Designing a minibinder against the thioesterase THEM4

The target is the bacterial acyl-coenzyme A thioesterase THEM4.

Target sequence: MDAPEEIVNDQPNNTCFGCSPHNASGLKMSFFELAPGQVESHCTIAPEHCGAPGVAHGGIQAVLLDEAMGMAITAGSEEEAYVVTVEFKLRYRRPVPVGVPLVVRGDLRRREGRDAWVEGAIVDTRGVRLTVAEARWRQIDPPEEAA

Starting binder sequence: NEYYESNPLNFIRGEIEVFEVLEDGLLAAIIYRLRPGQYLLSIYILVPDKQGRQRYVLARVVPDLPSAEAARRRARELAEELAPEAEEVYREYQ

The two are predicted to dock like this:
Amino acid sequence: MDAPEEIVNDQPNNTCFGCSPHNASGLKMSFFELAPGQVESHCTIAPEHCGAPGVAHGGIQAVLLDEAMGMAITAGSEEEAYVVTVEFKLRYRRPVPVGVPLVVRGDLRRREGRDAWVEGAIVDTRGVRLTVAEARWRQIDPPEEAA
Amino acid sequence: NEYYESNPLNFIRGEIEVFEVLEDGLLAAIIYRLRPGQYLLSIYILVPDKQGRQRYVLARVVPDLPSAEAARRRARELAEELAPEAEEVYREYQ
Repeated sequence: MDAPEEIVNDQPNNTCFGCSPHNASGLKMSFFELAPGQVESHCTIAPEHCGAPGVAHGGIQAVLLDEAMGMAITAGSEEEAYVVTVEFKLRYRRPVPVGVPLVVRGDLRRREGRDAWVEGAIVDTRGVRLTVAEARWRQIDPPEEAA
Repeated sequence: NEYYESNPLNFIRGEIEVFEVLEDGLLAAIIYRLRPGQYLLSIYILVPDKQGRQRYVLARVVPDLPSAEAARRRARELAEELAPEAEEVYREYQ
């Protein structure tokens, strides 16, 4: 069984806000790949990002989950691909507190043609899945080269 | 300036210092060194999926340990505690 590794994502044409090291304004989230298609990032959500008092804003949770699920698709691939979110569904099951250690996970479940189905979760230190997500992503052609 | 010190997102960075498989392959532990004197331990239940891929099911995180040795001791304690749950989760994935 191979050891988990930090994901290096330095594709020169990758402009993704969340994942690309080449997007100067991007989040550049730090991820580890535990197994093919299984990734996680450890984070603490700052209190300034609350929605309800002490609880992470739902939009902040969505950004974290979208990035983790996208990373699950692209991790370990040497091929350049343009993938986009097609459908993204969240279920906010329990409050996600700000100011405490959390794990944001992405898990690629299957590929079919150009599509990939992936799951995500924000998990607390007791292994409880506080917010869960599922998404369908699609590989698209590179942006057109104008003629 | 205090404006520039306010960071809207905080991501914990660290290096993997230890990776161990425990309880005859039912559990895995990862120990991250976040900074000197600060370690994070994650424990996972290992299950195969129907495609034969190993899946990591997060079971516990211990976020603040003073050394790799303390984290390894804690991992062994937790693995022993978690073994019955790991067996049950493994059966559910069969």

All structures and binding effects described here are predicted by computation, and none has been measured.

1. What happens when the starting binder receives N7L, Y56A and V61P? Predicted affinity decreases sharply, and the variant cannot be placed reliably on the target. In the parent sequence, Y56 rests against target L34 and A35, while V61 shares a backbone hydrogen bond with target T125. Alanine removes the ring, and proline lacks a backbone NH and fits strands poorly. Either could be responsible, though N7L, which replaces a residue grazing target H49, cannot be excluded.

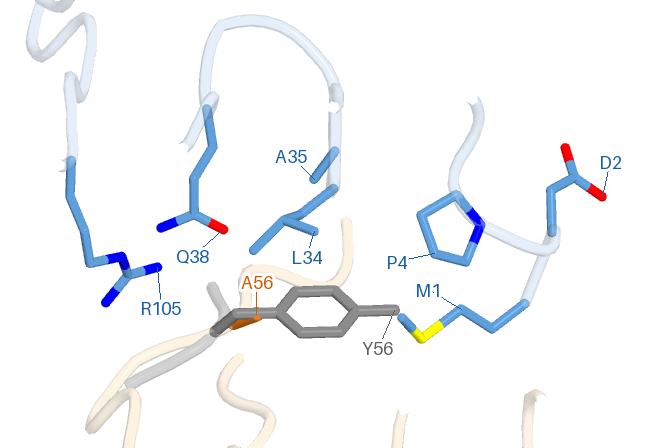
Binder Y56A near target L34, A35, Q38 and R105, with the old side chain gray, the new one orange and target residues blue. Throughout, dashed lines are the polar contacts of just the one model drawn; the discussion ignores those that don't recur across predictions.

2. How does a variant with N7D, F11Y and R55K fare? Predicted affinity is essentially unchanged. Binder Y11 keeps the phenylalanine's contacts with target M29, C43 and L64 and adds L27 and K28. K55 preserves the salt bridge to target D107 but leaves Q38, and D7 makes no lasting contact. These substitutions appear tolerated together, but the parent sequence stays.

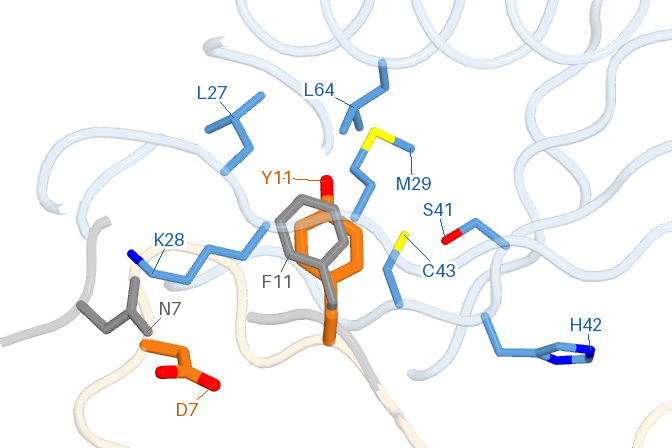
Binder F11Y and N7D, with target L27, K28, M29, C43 and L64.

3. What do F11M and Q54D do together? The variant performs about like the parent sequence in silico and is not adopted. Binder M11 still meets target M29 and C43, although it misses L64. D54 keeps the hydrogen bond to target Q38, as one might expect of a bond made through the binder's backbone.

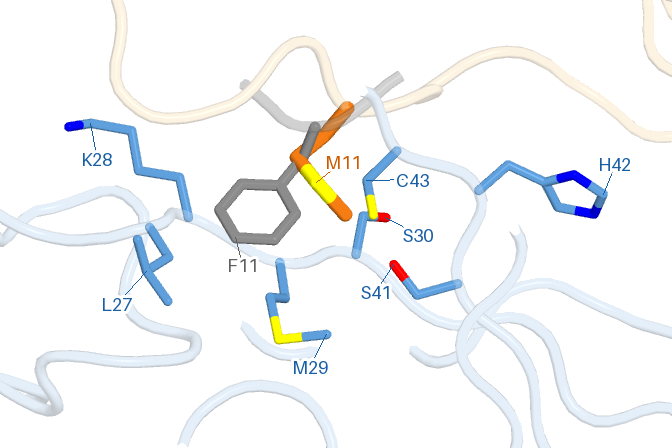
Binder F11M beside target L27, M29 and C43.

4. What is the effect of I12S, I16L and Y56L? The variant underperforms in silico. Binder S12 loses the isoleucine's backbone hydrogen bond and close contact with target H42. L16 retains target P4 but not E5 or F32, and L56 keeps its backbone bonds but no longer reaches target A35. Thinner contact across these sites is a plausible cause, with no one mutation singled out.

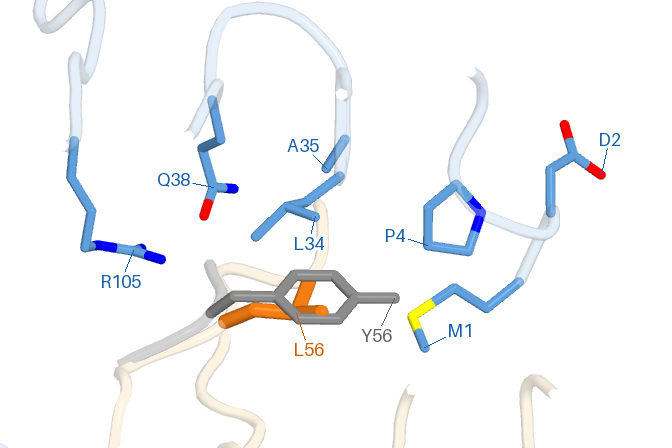
Binder Y56L among target L34, A35, Q38 and R105.

5. How does the binder respond to R53W alone? Predicted affinity decreases steeply, and no dependable binding arrangement emerges. Binder R53 has no persistent target contact in the parent sequence, so the contacts do not explain this result. The strand may need a flexible, charged residue here, but that is conjecture.

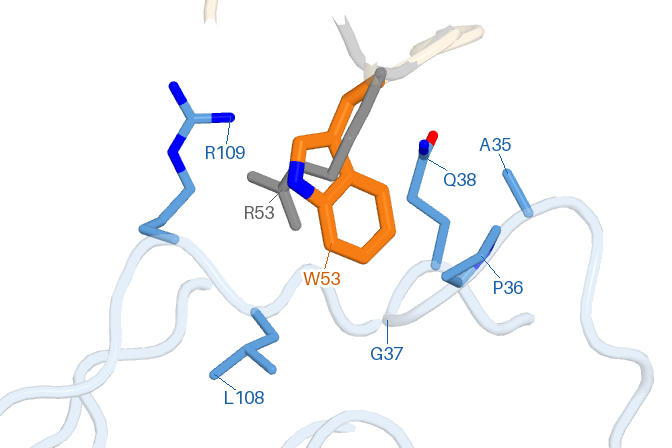
Binder R53W near target P36, L108 and R109, with the variant overlaid on the parent's pose.

6. What follows from L40K, R55D and Y56L? This variant underperforms badly in silico, with its position on the target uncertain. In the parent sequence, R55 forms a salt bridge with target D107, so aspartate could turn attraction into repulsion. That fits the earlier tolerance of lysine. However, Y56L also removes the ring beside target L34 and A35, and L40K puts a charge near target H42.

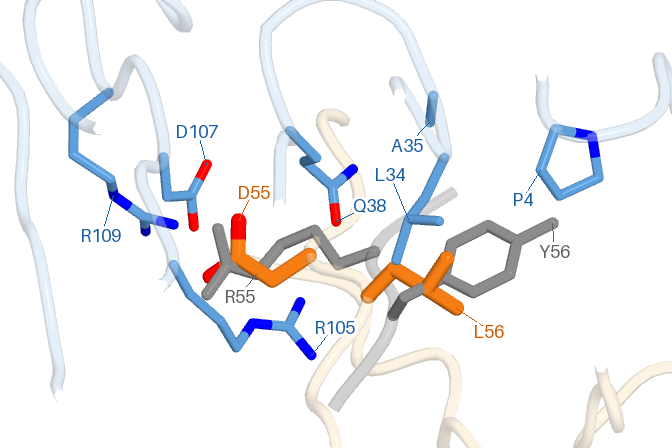
Binder Y56L and R55D near target L34, A35 and D107, with the variant overlaid on the parent's pose.

7. Where do R13Q, R60K and V61S lead? They bring a large decrease in predicted affinity. Yet binder Q13 still touches target S30, K60 still brushes T125 and R126, and S61 keeps its backbone bond to T125. Binder Q54 loses its hydrogen bond to target Q38, but contacts hardly account for so large a drop. Serine's weaker preference for strands, compared with valine, may contribute.

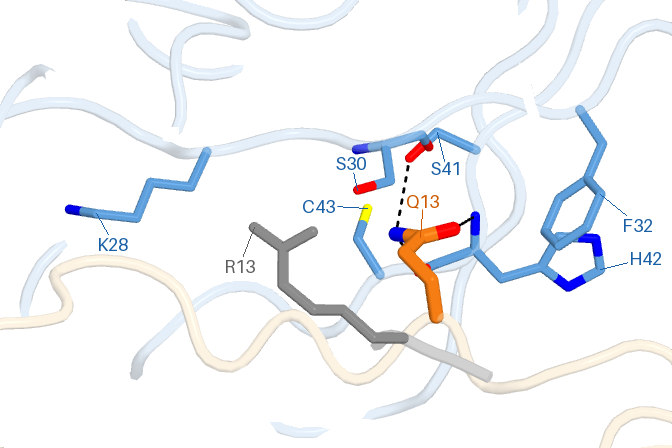
Binder R13Q with target K28, S30 and H42.

8. What does adding a hydroxyl through F19Y do? Predicted affinity holds about level. The binder's ring stays against target A3 and P4 while losing M1, and binder R55 gains contact with target R109. The hydroxyl finds no hydrogen-bond partner on the target, which may be why it adds nothing. The starting binder remains the parent sequence.

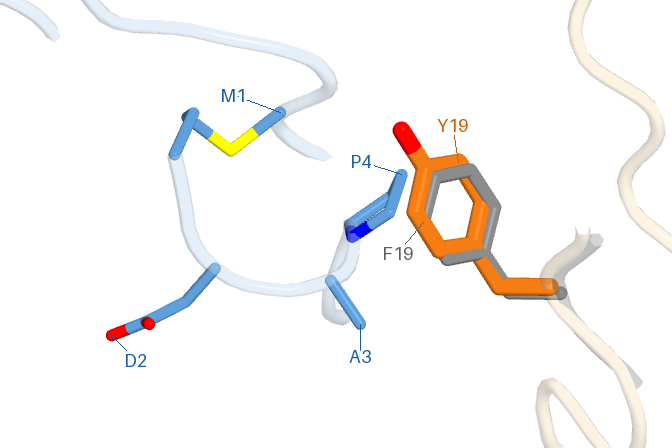
Binder F19Y beside target M1, A3 and P4.

9. What comes of L9W? Predicted affinity increases. Binder L9 touches target L27 and H49; tryptophan keeps both, extends to the helix residues I60 and L64, and forms a backbone hydrogen bond with target T44. The larger ring probably covers hydrophobic surface that leucine cannot reach, outweighing the loss of binder Q54's bond to target Q38. This variant becomes the parent sequence.

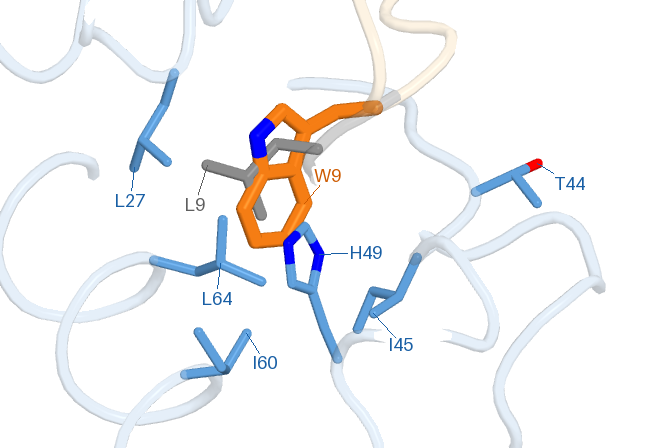
Binder L9W among target L27, T44, H49, I60 and L64.

10. How do N7Q, R53Y and Y56F perform on this background? The variant falls far below the parent sequence in silico and has no trustworthy pose. Beforehand, binder N7 makes no stable contact, R53 only skims target P36, and Y56 lies against target P4, L34 and A35. Phenylalanine keeps that ring, so suspicion falls on a second aromatic replacement for R53, although the missing hydroxyl or N7Q could also matter.

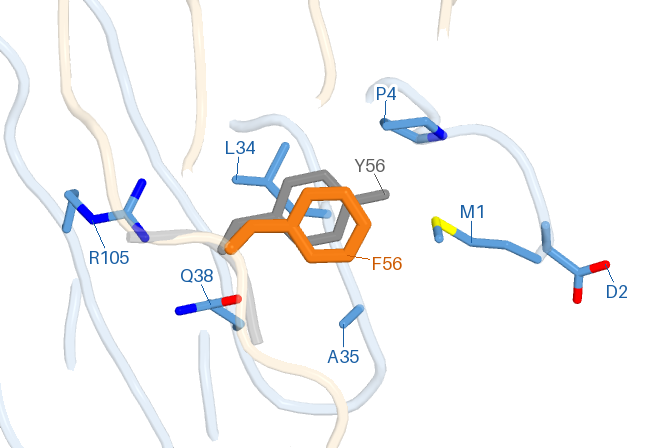
Binder Y56F near target P4, L34 and A35, with the variant overlaid on the parent's pose.

11. What results from I12A, E15R and L46E? The variant outperforms the parent sequence in silico, and the binder shifts on the target. A12 keeps a backbone hydrogen bond to target S30 but leaves H42, E46 gives up the leucine's contact with target M1, and position 15 has no firm partner before or after. Binder W9, F11 and I16 also shed contacts, while V18 gains target P4 and F32 and V21 gains target A3. The benefit may come from this reseating, and all three mutations are carried forward.

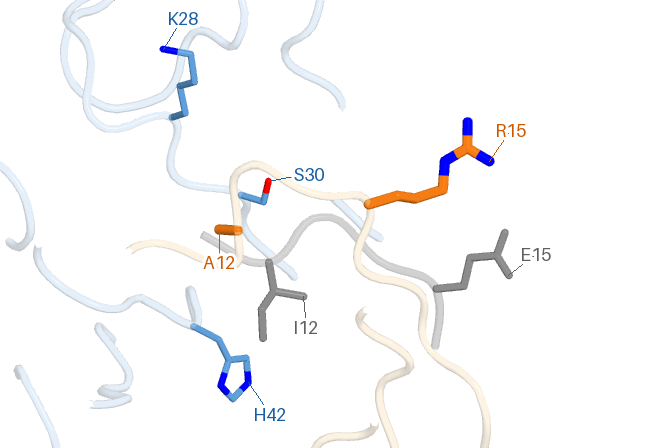
Binder I12A and E15R, with target K28, S30 and H42.

12. What happens with Y44R? Predicted affinity decreases. Binder Y44 lies against target L34 and E40 and hydrogen-bonds to E40. Arginine keeps the L34 contact and makes a salt bridge with E40, but brings positive charge near target R105. A neutral ring that offers both surface contact and a hydrogen bond seems to suit this mixed patch better.

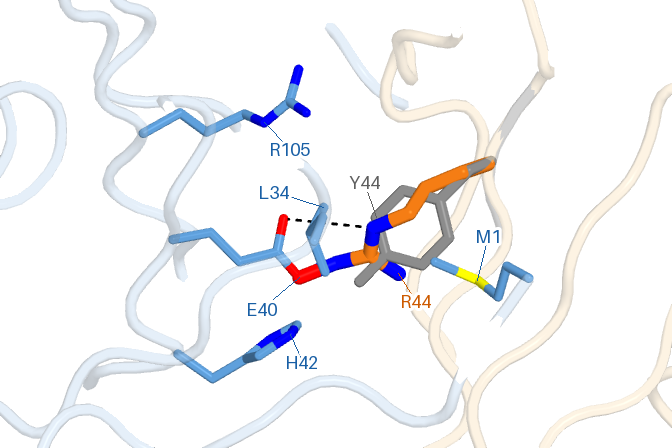
Binder Y44R among target L34, E40 and R105.

13. And if R13F accompanies Y44R? The decrease in predicted affinity is large. Binder F13 loses the arginine's contact with target K28, and R44 again trades the ring's fit against target E40 for a salt bridge. Since Y44R alone costs less, R13F probably adds to the damage. No close approach to target R105 appears here, so repulsion is unlikely to be the whole problem at position 44.

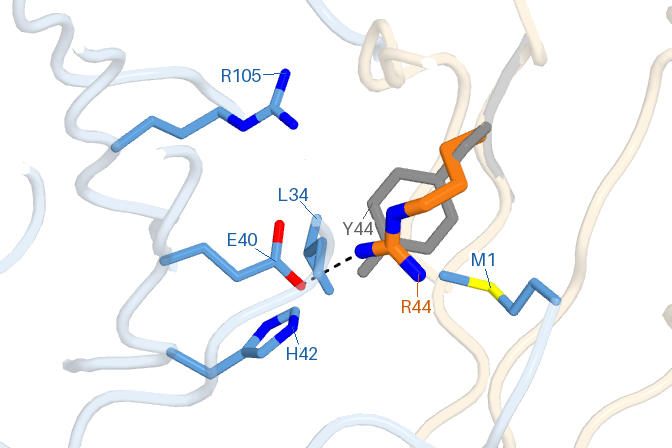
Binder Y44R with target L34, E40, H42 and R105.

14. Does N10T alter the picture? Predicted affinity scarcely moves. Binder N10 only grazes target T44, and threonine adds similarly faint contacts with target L27, K28, H42 and C43. Such glancing contacts apparently contribute little, and the parent sequence is retained.

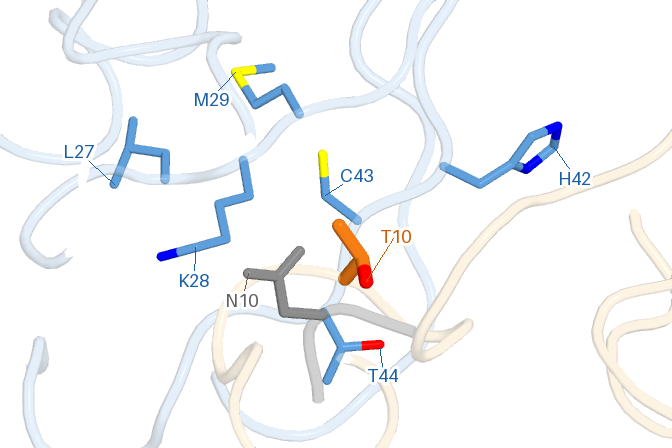
Binder N10T near target L27, K28, H42, C43 and T44.

15. How does the combination of N10E, L40Q and R53T behave? It underperforms by a wide margin in silico, even though binder Q40 and Y32 gain hydrogen bonds to target H42. E10 remains marginal at target T44, T53 loses the arginine's light contacts with target P36, L108 and R109, and binder A28 leaves target M1. Replacing R53 again accompanies a large loss, this time with a small side chain, so arginine itself may matter. The other mutations could share the blame.

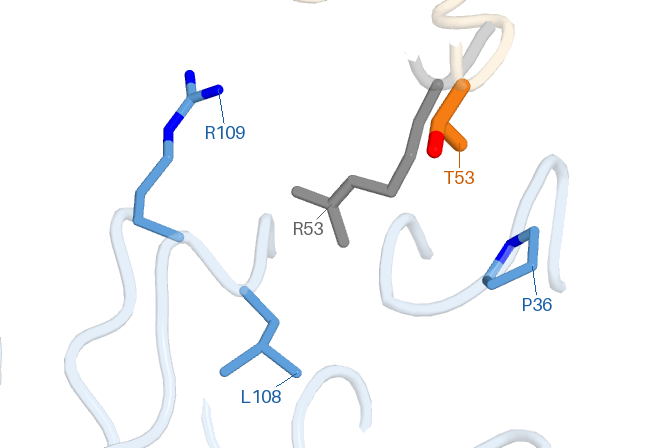
Binder R53T beside target P36, L108 and R109.

16. What do F11Y and I16M produce? Predicted affinity increases, and both are kept. Binder F11 sits against target H42, C43 and T44, whereas Y11 settles among L27, I45, A46, H49 and L64, with a hydrogen bond to H49 and a backbone bond to L27. Binder residue 16 moves from target F32 to H42. Tyrosine plausibly suits this hydrophobic site with a polar histidine. Still, F11Y brought no gain in variant 2, so its value may depend on M16 or the altered pose.

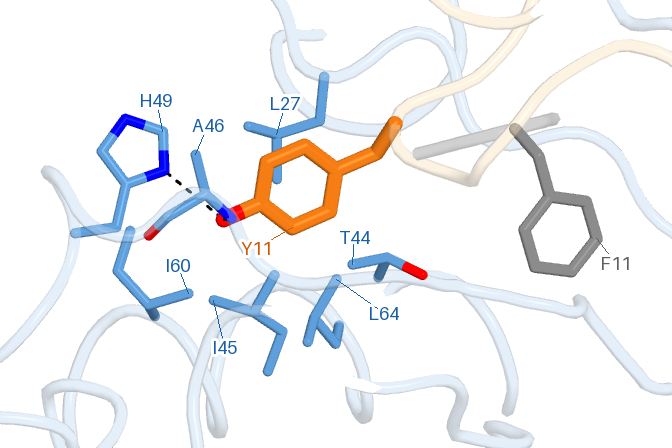
Binder F11Y among target L27, I45, A46, H49 and L64, with the old binder overlaid on the new pose.

Variant 16 is the best design overall, carrying L9W, F11Y, I12A, E15R, I16M and L46E. It far outperforms the starting binder in silico, and its modelled interface is confident.

Final binder sequence: NEYYESNPWNYARGRMEVFEVLEDGLLAAIIYRLRPGQYLLSIYIEVPDKQGRQRYVLARVVPDLPSAEAARRRARELAEELAPEAEEVYREYQ

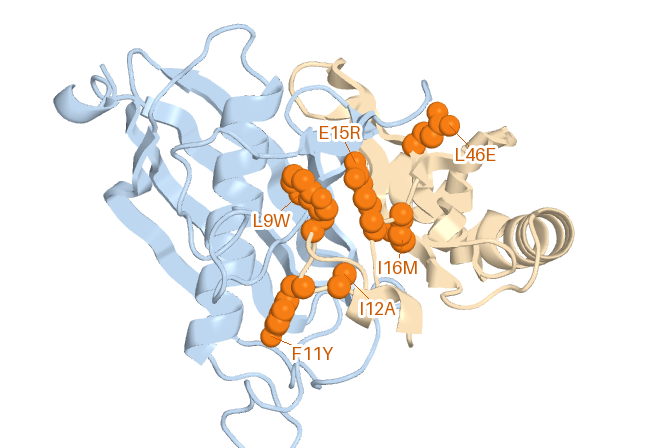
The whole final complex, with the target pale blue, the binder pale orange and side chains that differ from the start shown as orange spheres.

The predictions favor a large aromatic residue on the binder's early loop, facing target L27, H49 and L64. W9 fills that role first, but Y11 holds the site in the final model, where W9 is no longer a main contact. Nearby, binder R15 now forms a salt bridge with target E6, and M16 and L40 offer hydrophobic side chains to target H42.

Along the binder's sheet, the models favor tyrosines at 32 and 44, which hydrogen-bond to target E40 and cover F32 and L34, and at 56, against target L34 and A35. Binder V18, V21, A28 and I30 give nonpolar surface to the target's N-terminal residues. Binder L58 meets target V103, R105 and V123, and P63 meets P101, though neither is tested by mutation. The backbones of binder Y56 and V61 supply hydrogen bonds to target Q38, R105 and T125. Position 55 appears to need a positive charge for target D107, and position 53 favors arginine, which ends up bonded to the backbone of target L108.

The clearest changes to avoid, on these predictions, are R53W and Y44R, each unfavorable alone. Other replacements of R53, changes to binder R13, Y56 or V61, and an acid at position 55 also look risky, although that evidence comes only from combined mutations.